Client: The target is the HTH-type transcriptional repressor RghR.

Target sequence: MTKETFGEYIRRLREERNLPLRKVAAQLDVDTSTLSKVERGERPMSIDYLKPLSQILKIDYKELQVRFLADSINANYGKLEYLEDGLDEVINQIKKNKK

Starting minibinder: SNVPGETPEQKRLREKYLREIRRMRKRLRRAIREARRLGGEAATKIGRKLQDTLEDLEILEKSPDDSDFLMNAKEILEYARELIREFRRIKRGQ

Consultant: The structures, and whether each swap helps or hurts binding, are computed predictions that no measurement has confirmed.

Client: How does Asn72Asp in the binder fare?

Consultant: It is predicted to diminish binding sharply. Asn72, on helix 3, hydrogen-bonds to the backbone of target Leu21, whereas the variant has no reliable docked position. Aspartate is similar in size but cannot donate a hydrogen bond, which may be the problem. The starting design remains the incumbent, our best so far.

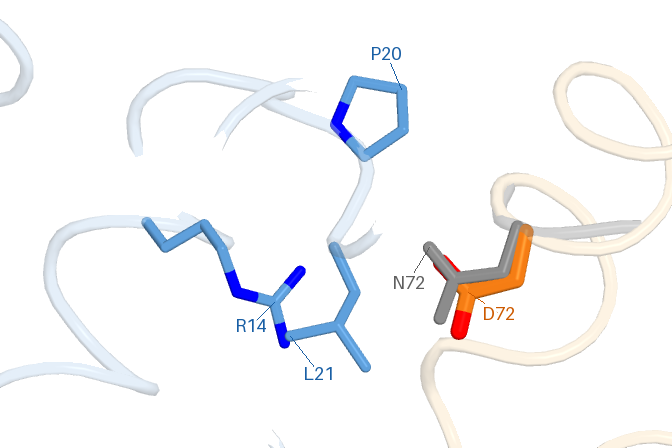
Asn72Asp overlaid on the incumbent's pose, with the old side chain gray, the new one orange, and target Arg14, Pro20 and Leu21 blue. Only one of the repeated predictions is pictured each time, with dashes for its possible hydrogen bonds; a bond that most other predictions lack is treated as absent in the text.

Client: What about Asp68Lys?

Consultant: The modelled interaction gets much weaker. Asp68 sits in a binder loop and forms salt bridges with target Arg11 and Arg14, despite lying against the negative Glu15. With lysine, no dependable complex emerges, plausibly because a positive charge now faces those arginines.

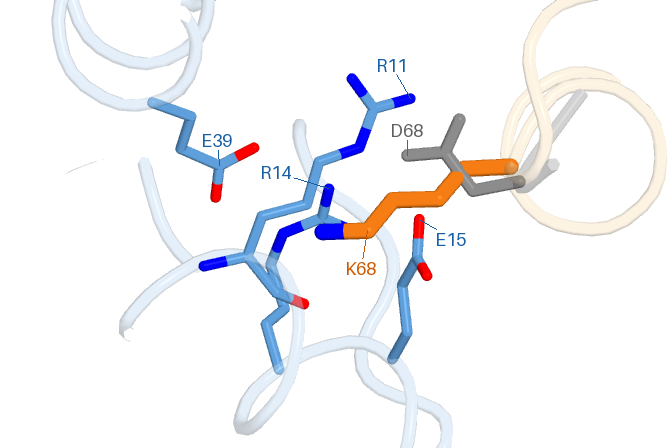
Asp68Lys overlaid on the incumbent's pose, near target Arg11, Arg14, Glu15 and Glu39.

Client: And Asp68Trp?

Consultant: That variant is far inferior by the score, and its placement is uncertain. Tryptophan is bulky and neutral, so it cannot replace the salt bridges. This suggests that losing the acid is costly even without a charge reversal.

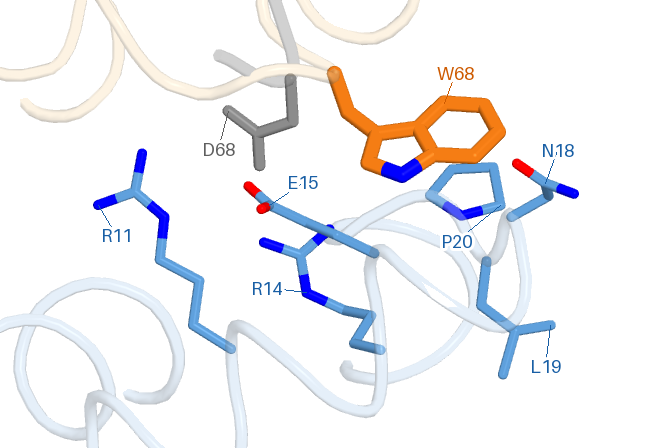
Asp68Trp with target residues including Arg11, Arg14 and Glu15.

Client: What does Met71Leu/Asn72Glu do?

Consultant: Predicted binding falls steeply. In the incumbent, Met71 on helix 3 rests against the target loop of Asn18, Leu19 and Pro20, beside Asn72's backbone bond. Leucine changes the packing shape and glutamate removes the donor, but with no trustworthy pose and both swaps made together, neither can be singled out.

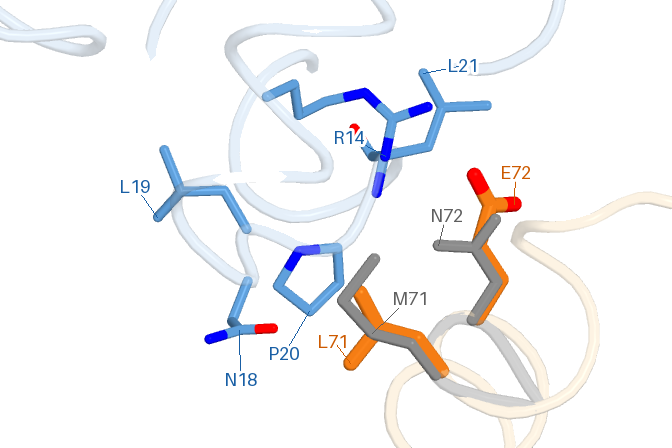
Met71Leu/Asn72Glu overlaid on the incumbent's pose, near target Asn18, Leu19, Pro20 and Leu21.

Client: How does Asp68Tyr compare?

Consultant: It is expected to diminish binding greatly, and the binder finds no convincing position. Tyrosine's hydroxyl can form hydrogen bonds, but it is probably a poor substitute for a carboxylate beside target Arg11 and Arg14.

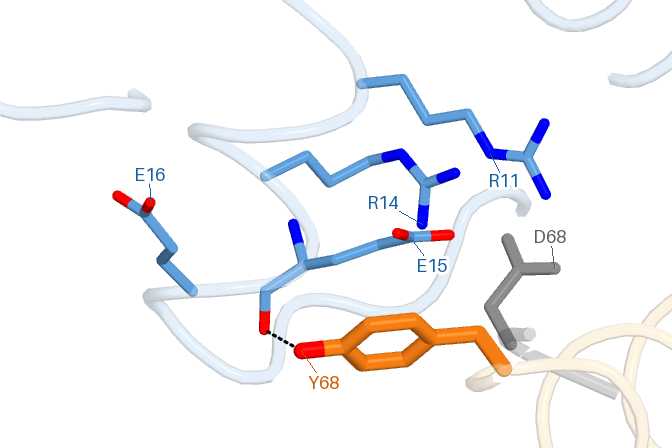
Asp68Tyr with target Arg11, Arg14, Glu15 and Glu16.

Client: What happens with Glu75Asp?

Consultant: This swap is predicted to boost binding. Glu75, on helix 3, lies against target Pro20, Arg22 and Lys23, with a salt bridge only to Arg22. Asp75 still touches Pro20 and bridges to both Arg22 and Lys23. The shorter side chain seems to position its charge better for this basic patch. The variant becomes the incumbent.

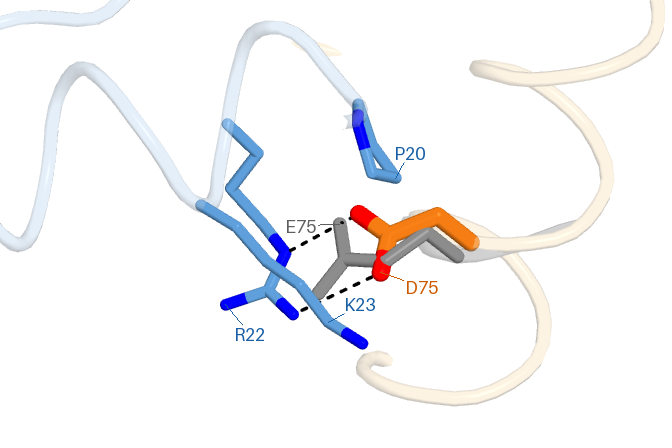
Glu75Asp with target Pro20, Arg22 and Lys23.

Client: With Asp75 in place, how does Asn72Asp do?

Consultant: By the score it is far inferior to the new incumbent. Asparagine's bond to the backbone of target Leu21 again gives way to an uncertain pose, so the improvement nearby does not appear to make this amide dispensable.

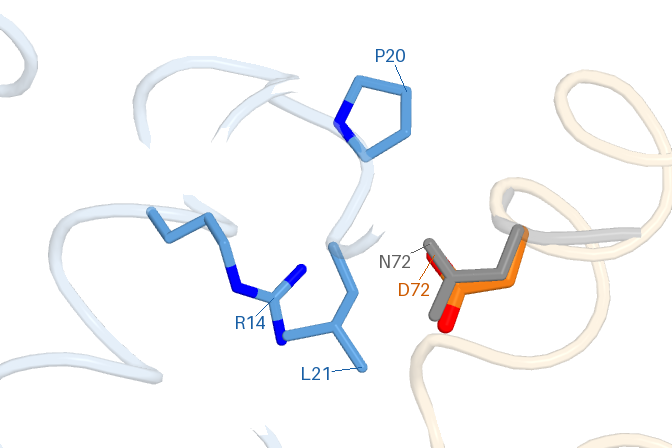
Asn72Asp overlaid on the incumbent's pose, near target Arg14, Pro20 and Leu21.

Client: And Arg25Lys/Ser63Tyr?

Consultant: The modelled interaction gets stronger, and both swaps join the incumbent. Position 25, on helix 1, makes no lasting target contact with either side chain. Nor does loop residue Ser63, but Tyr63 reaches target Arg40. Meanwhile binder Asp68 loses its salt bridge to target Arg11. Aromatic rings pack well against arginine, making tyrosine a plausible contributor, though neither swap is assessed alone.

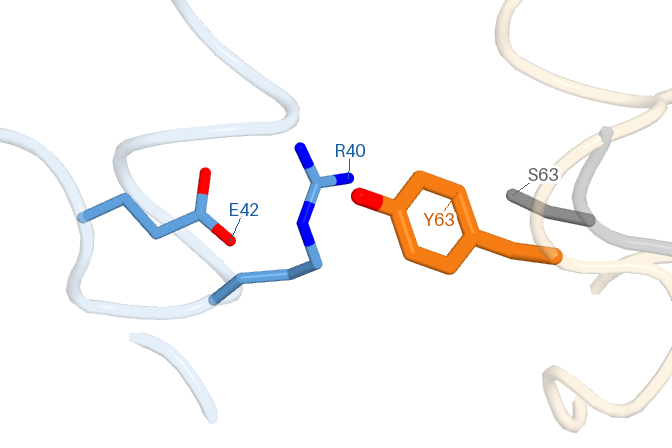
Ser63Tyr with target Arg40 and Glu42.

Client: What comes of Asp68Tyr/Asp75Trp?

Consultant: A large drop in predicted binding. The incumbent's Asp68 pairs with target Arg14 and makes a backbone hydrogen bond to Glu15, while its Asp75 pairs with target Arg22 and Lys23. With aromatics at both positions the binder cannot be placed reliably, presumably because charge pairing is lost at both patches.

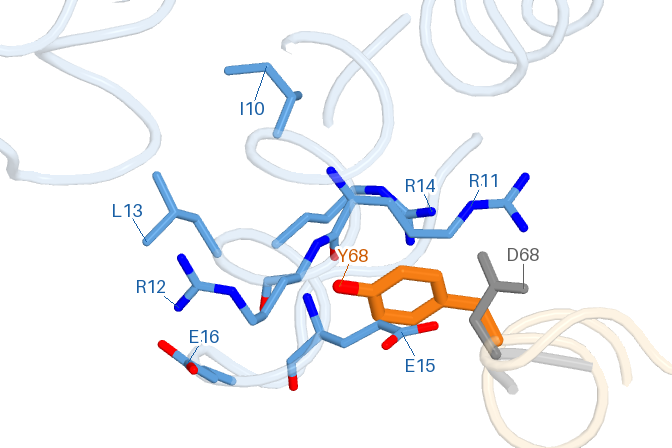
Asp68Tyr overlaid on the incumbent's pose, with target residues including Arg11, Arg14 and Glu15.

Client: What about Asp68Asn?

Consultant: It is far inferior by the score, with no settled binding mode. Asparagine keeps roughly aspartate's shape but cannot form the salt bridge to target Arg14. Bulk alone therefore seems not to explain the losses here, since what every replacement at 68 lacks is the negative charge.

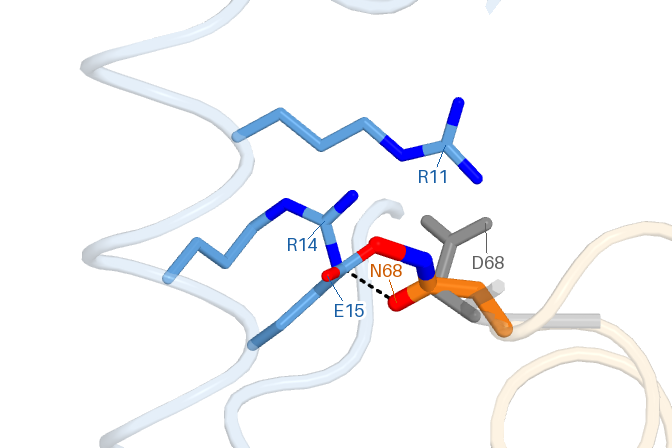
Asp68Asn with target Arg11, Arg14 and Glu15.

Client: How does Asn72Tyr turn out?

Consultant: The modelled interaction becomes much weaker, and the docking is unreliable. A long aromatic side chain probably cannot reproduce the small amide's approach to the backbone of target Leu21. Taken with the acidic swaps, this suggests that the position needs both a donor and the proper reach.

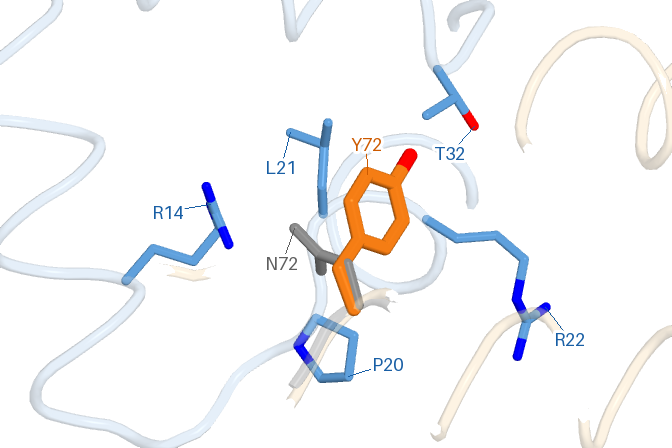
Asn72Tyr overlaid on the incumbent's pose, with target residues including Pro20, Leu21 and Arg22.

Client: And Tyr63Trp/Met71Tyr?

Consultant: Together they are predicted to diminish binding severely. The incumbent's Tyr63 leans on target Arg40, and its Met71 fits against target Glu15, Asn18, Leu19 and Pro20. The variant yields no credible arrangement. A rigid ring may fit that loop less well than flexible methionine, but the larger ring at 63 could also be responsible.

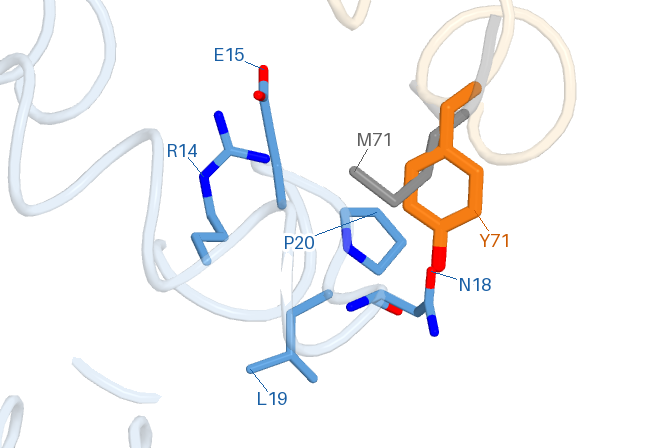
Met71Tyr with target Arg14, Glu15, Asn18, Leu19 and Pro20.

Client: Where does Asp75Tyr rank?

Consultant: Far below the incumbent by the score. Tyrosine lies against target Pro20, Arg22 and Lys23 but gives up aspartate's salt bridges to the latter two. Target Arg22 gains a hydrogen bond from binder Thr53 and a salt bridge with binder Asp56, yet these apparently do not compensate for the missing charge at 75.

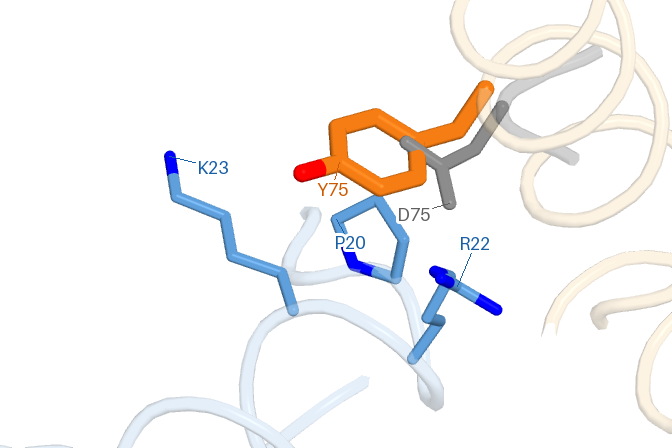
Asp75Tyr with target Pro20, Arg22 and Lys23.

Client: What does Met71Val do?

Consultant: The modelled interaction gets weaker. Valine keeps contact with target Asn18 and Pro20 but no longer reaches Glu15 or Leu19. Elsewhere, binder Asp68 regains its salt bridge to target Arg11 and loses its backbone bond to Glu15, and binder Asp75 now presses against target Lys23. The short, branched side chain probably covers too little of the target loop, so Met71 stays.

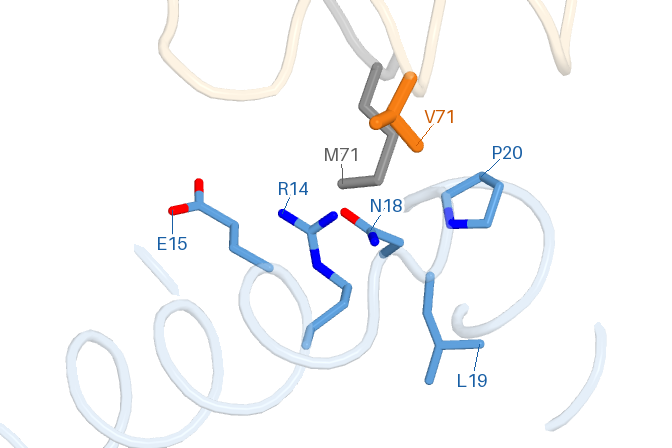
Met71Val with target Arg14, Glu15, Asn18, Leu19 and Pro20.

Client: How about Asp66Trp/Tyr79Glu?

Consultant: Expected binding is greatly diminished, and no pose is dependable. In the incumbent, loop residue Asp66 forms a salt bridge with target Arg11, and Tyr79 on helix 3 rests against target Arg22. The variant removes both the acid and the ring from those positions, so their separate costs are unknown.

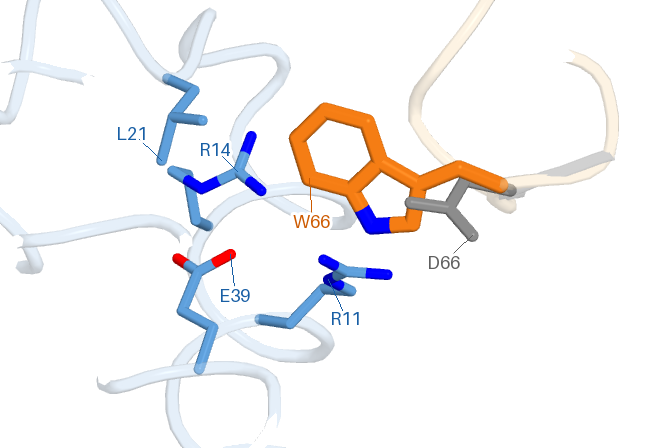
Asp66Trp overlaid on the incumbent's pose, near target Arg11, Arg14, Leu21 and Glu39.

Client: And Asp56Tyr?

Consultant: It is predicted to boost binding greatly. Asp56, on helix 2, touches and hydrogen-bonds to target Thr32. Tyrosine trades that bond for broader packing across target Leu21, Thr32 and Ser36. Binder Asp52 also settles against target Asp31 and Thr32, gaining a hydrogen bond to the Thr32 backbone. The uncharged patch facing position 56 seems better served by a ring than by a small acid. This variant becomes the incumbent.

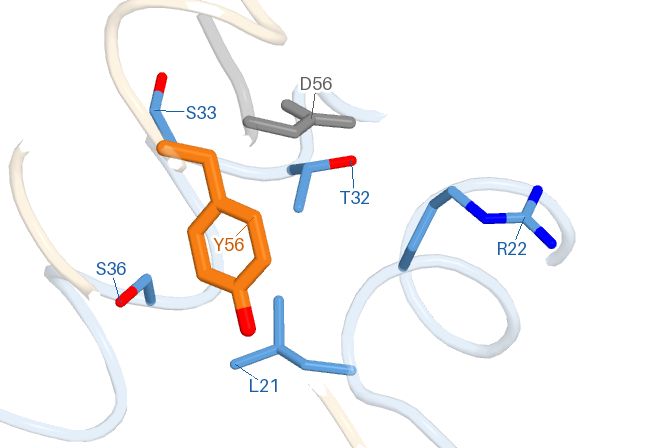
Asp56Tyr with target Leu21, Arg22, Thr32, Ser33 and Ser36.

Client: Which design is best overall?

Consultant: The one carrying Arg25Lys/Asp56Tyr/Ser63Tyr/Glu75Asp. It is far superior to the start by the score, and its interface is predicted with confidence.

Its sequence: SNVPGETPEQKRLREKYLREIRRMKKRLRRAIREARRLGGEAATKIGRKLQDTLEYLEILEKYPDDSDFLMNAKDILEYARELIREFRRIKRGQ

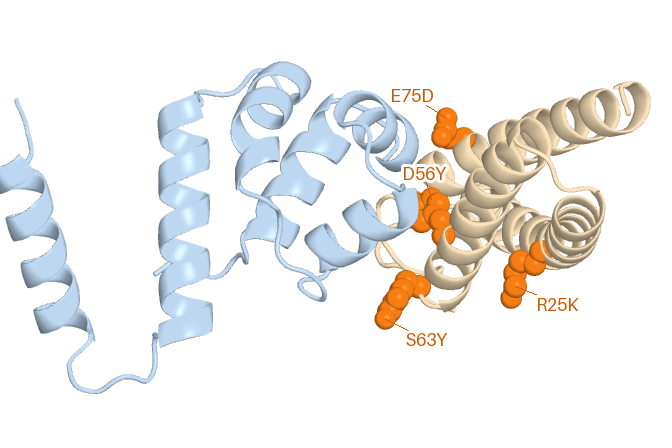
The whole final complex, with the target pale blue, the binder pale orange and the side chains that differ from the start as orange spheres.

Client: So what does this target want from a binder?

Consultant: The predictions favor acids facing its arginines. In the final model, binder Asp66 pairs with target Arg11 and Arg40, Asp68 with target Arg14, and Asp75 with target Arg22. Aspartate outranks glutamate at 75, although its bridge to target Lys23 is absent from that model. Between 68 and 75, they favor a long, flexible methionine at 71 over the target's Asn18 to Pro20 loop, and asparagine at 72 for the backbone of target Leu21.

They also favor tyrosine at 56, across target Leu21, Thr32 and Ser36. Binder Tyr63 and Tyr79 lie against target Arg40 and Arg22 respectively, though the evidence for them, as for Asp66, comes only from paired swaps. Binder Asp52, Glu55, Ile59, Ser67 and Ile76 complete the interface, but no variant probes them.

The swaps to avoid, on these predictions, are those that remove the negative charge at 68 or 75, replace the amide at 72, or shorten Met71. An aromatic ring appears useful where it covers more uncharged surface, and costly where it displaces a salt bridge or the hydrogen bond to the target's backbone.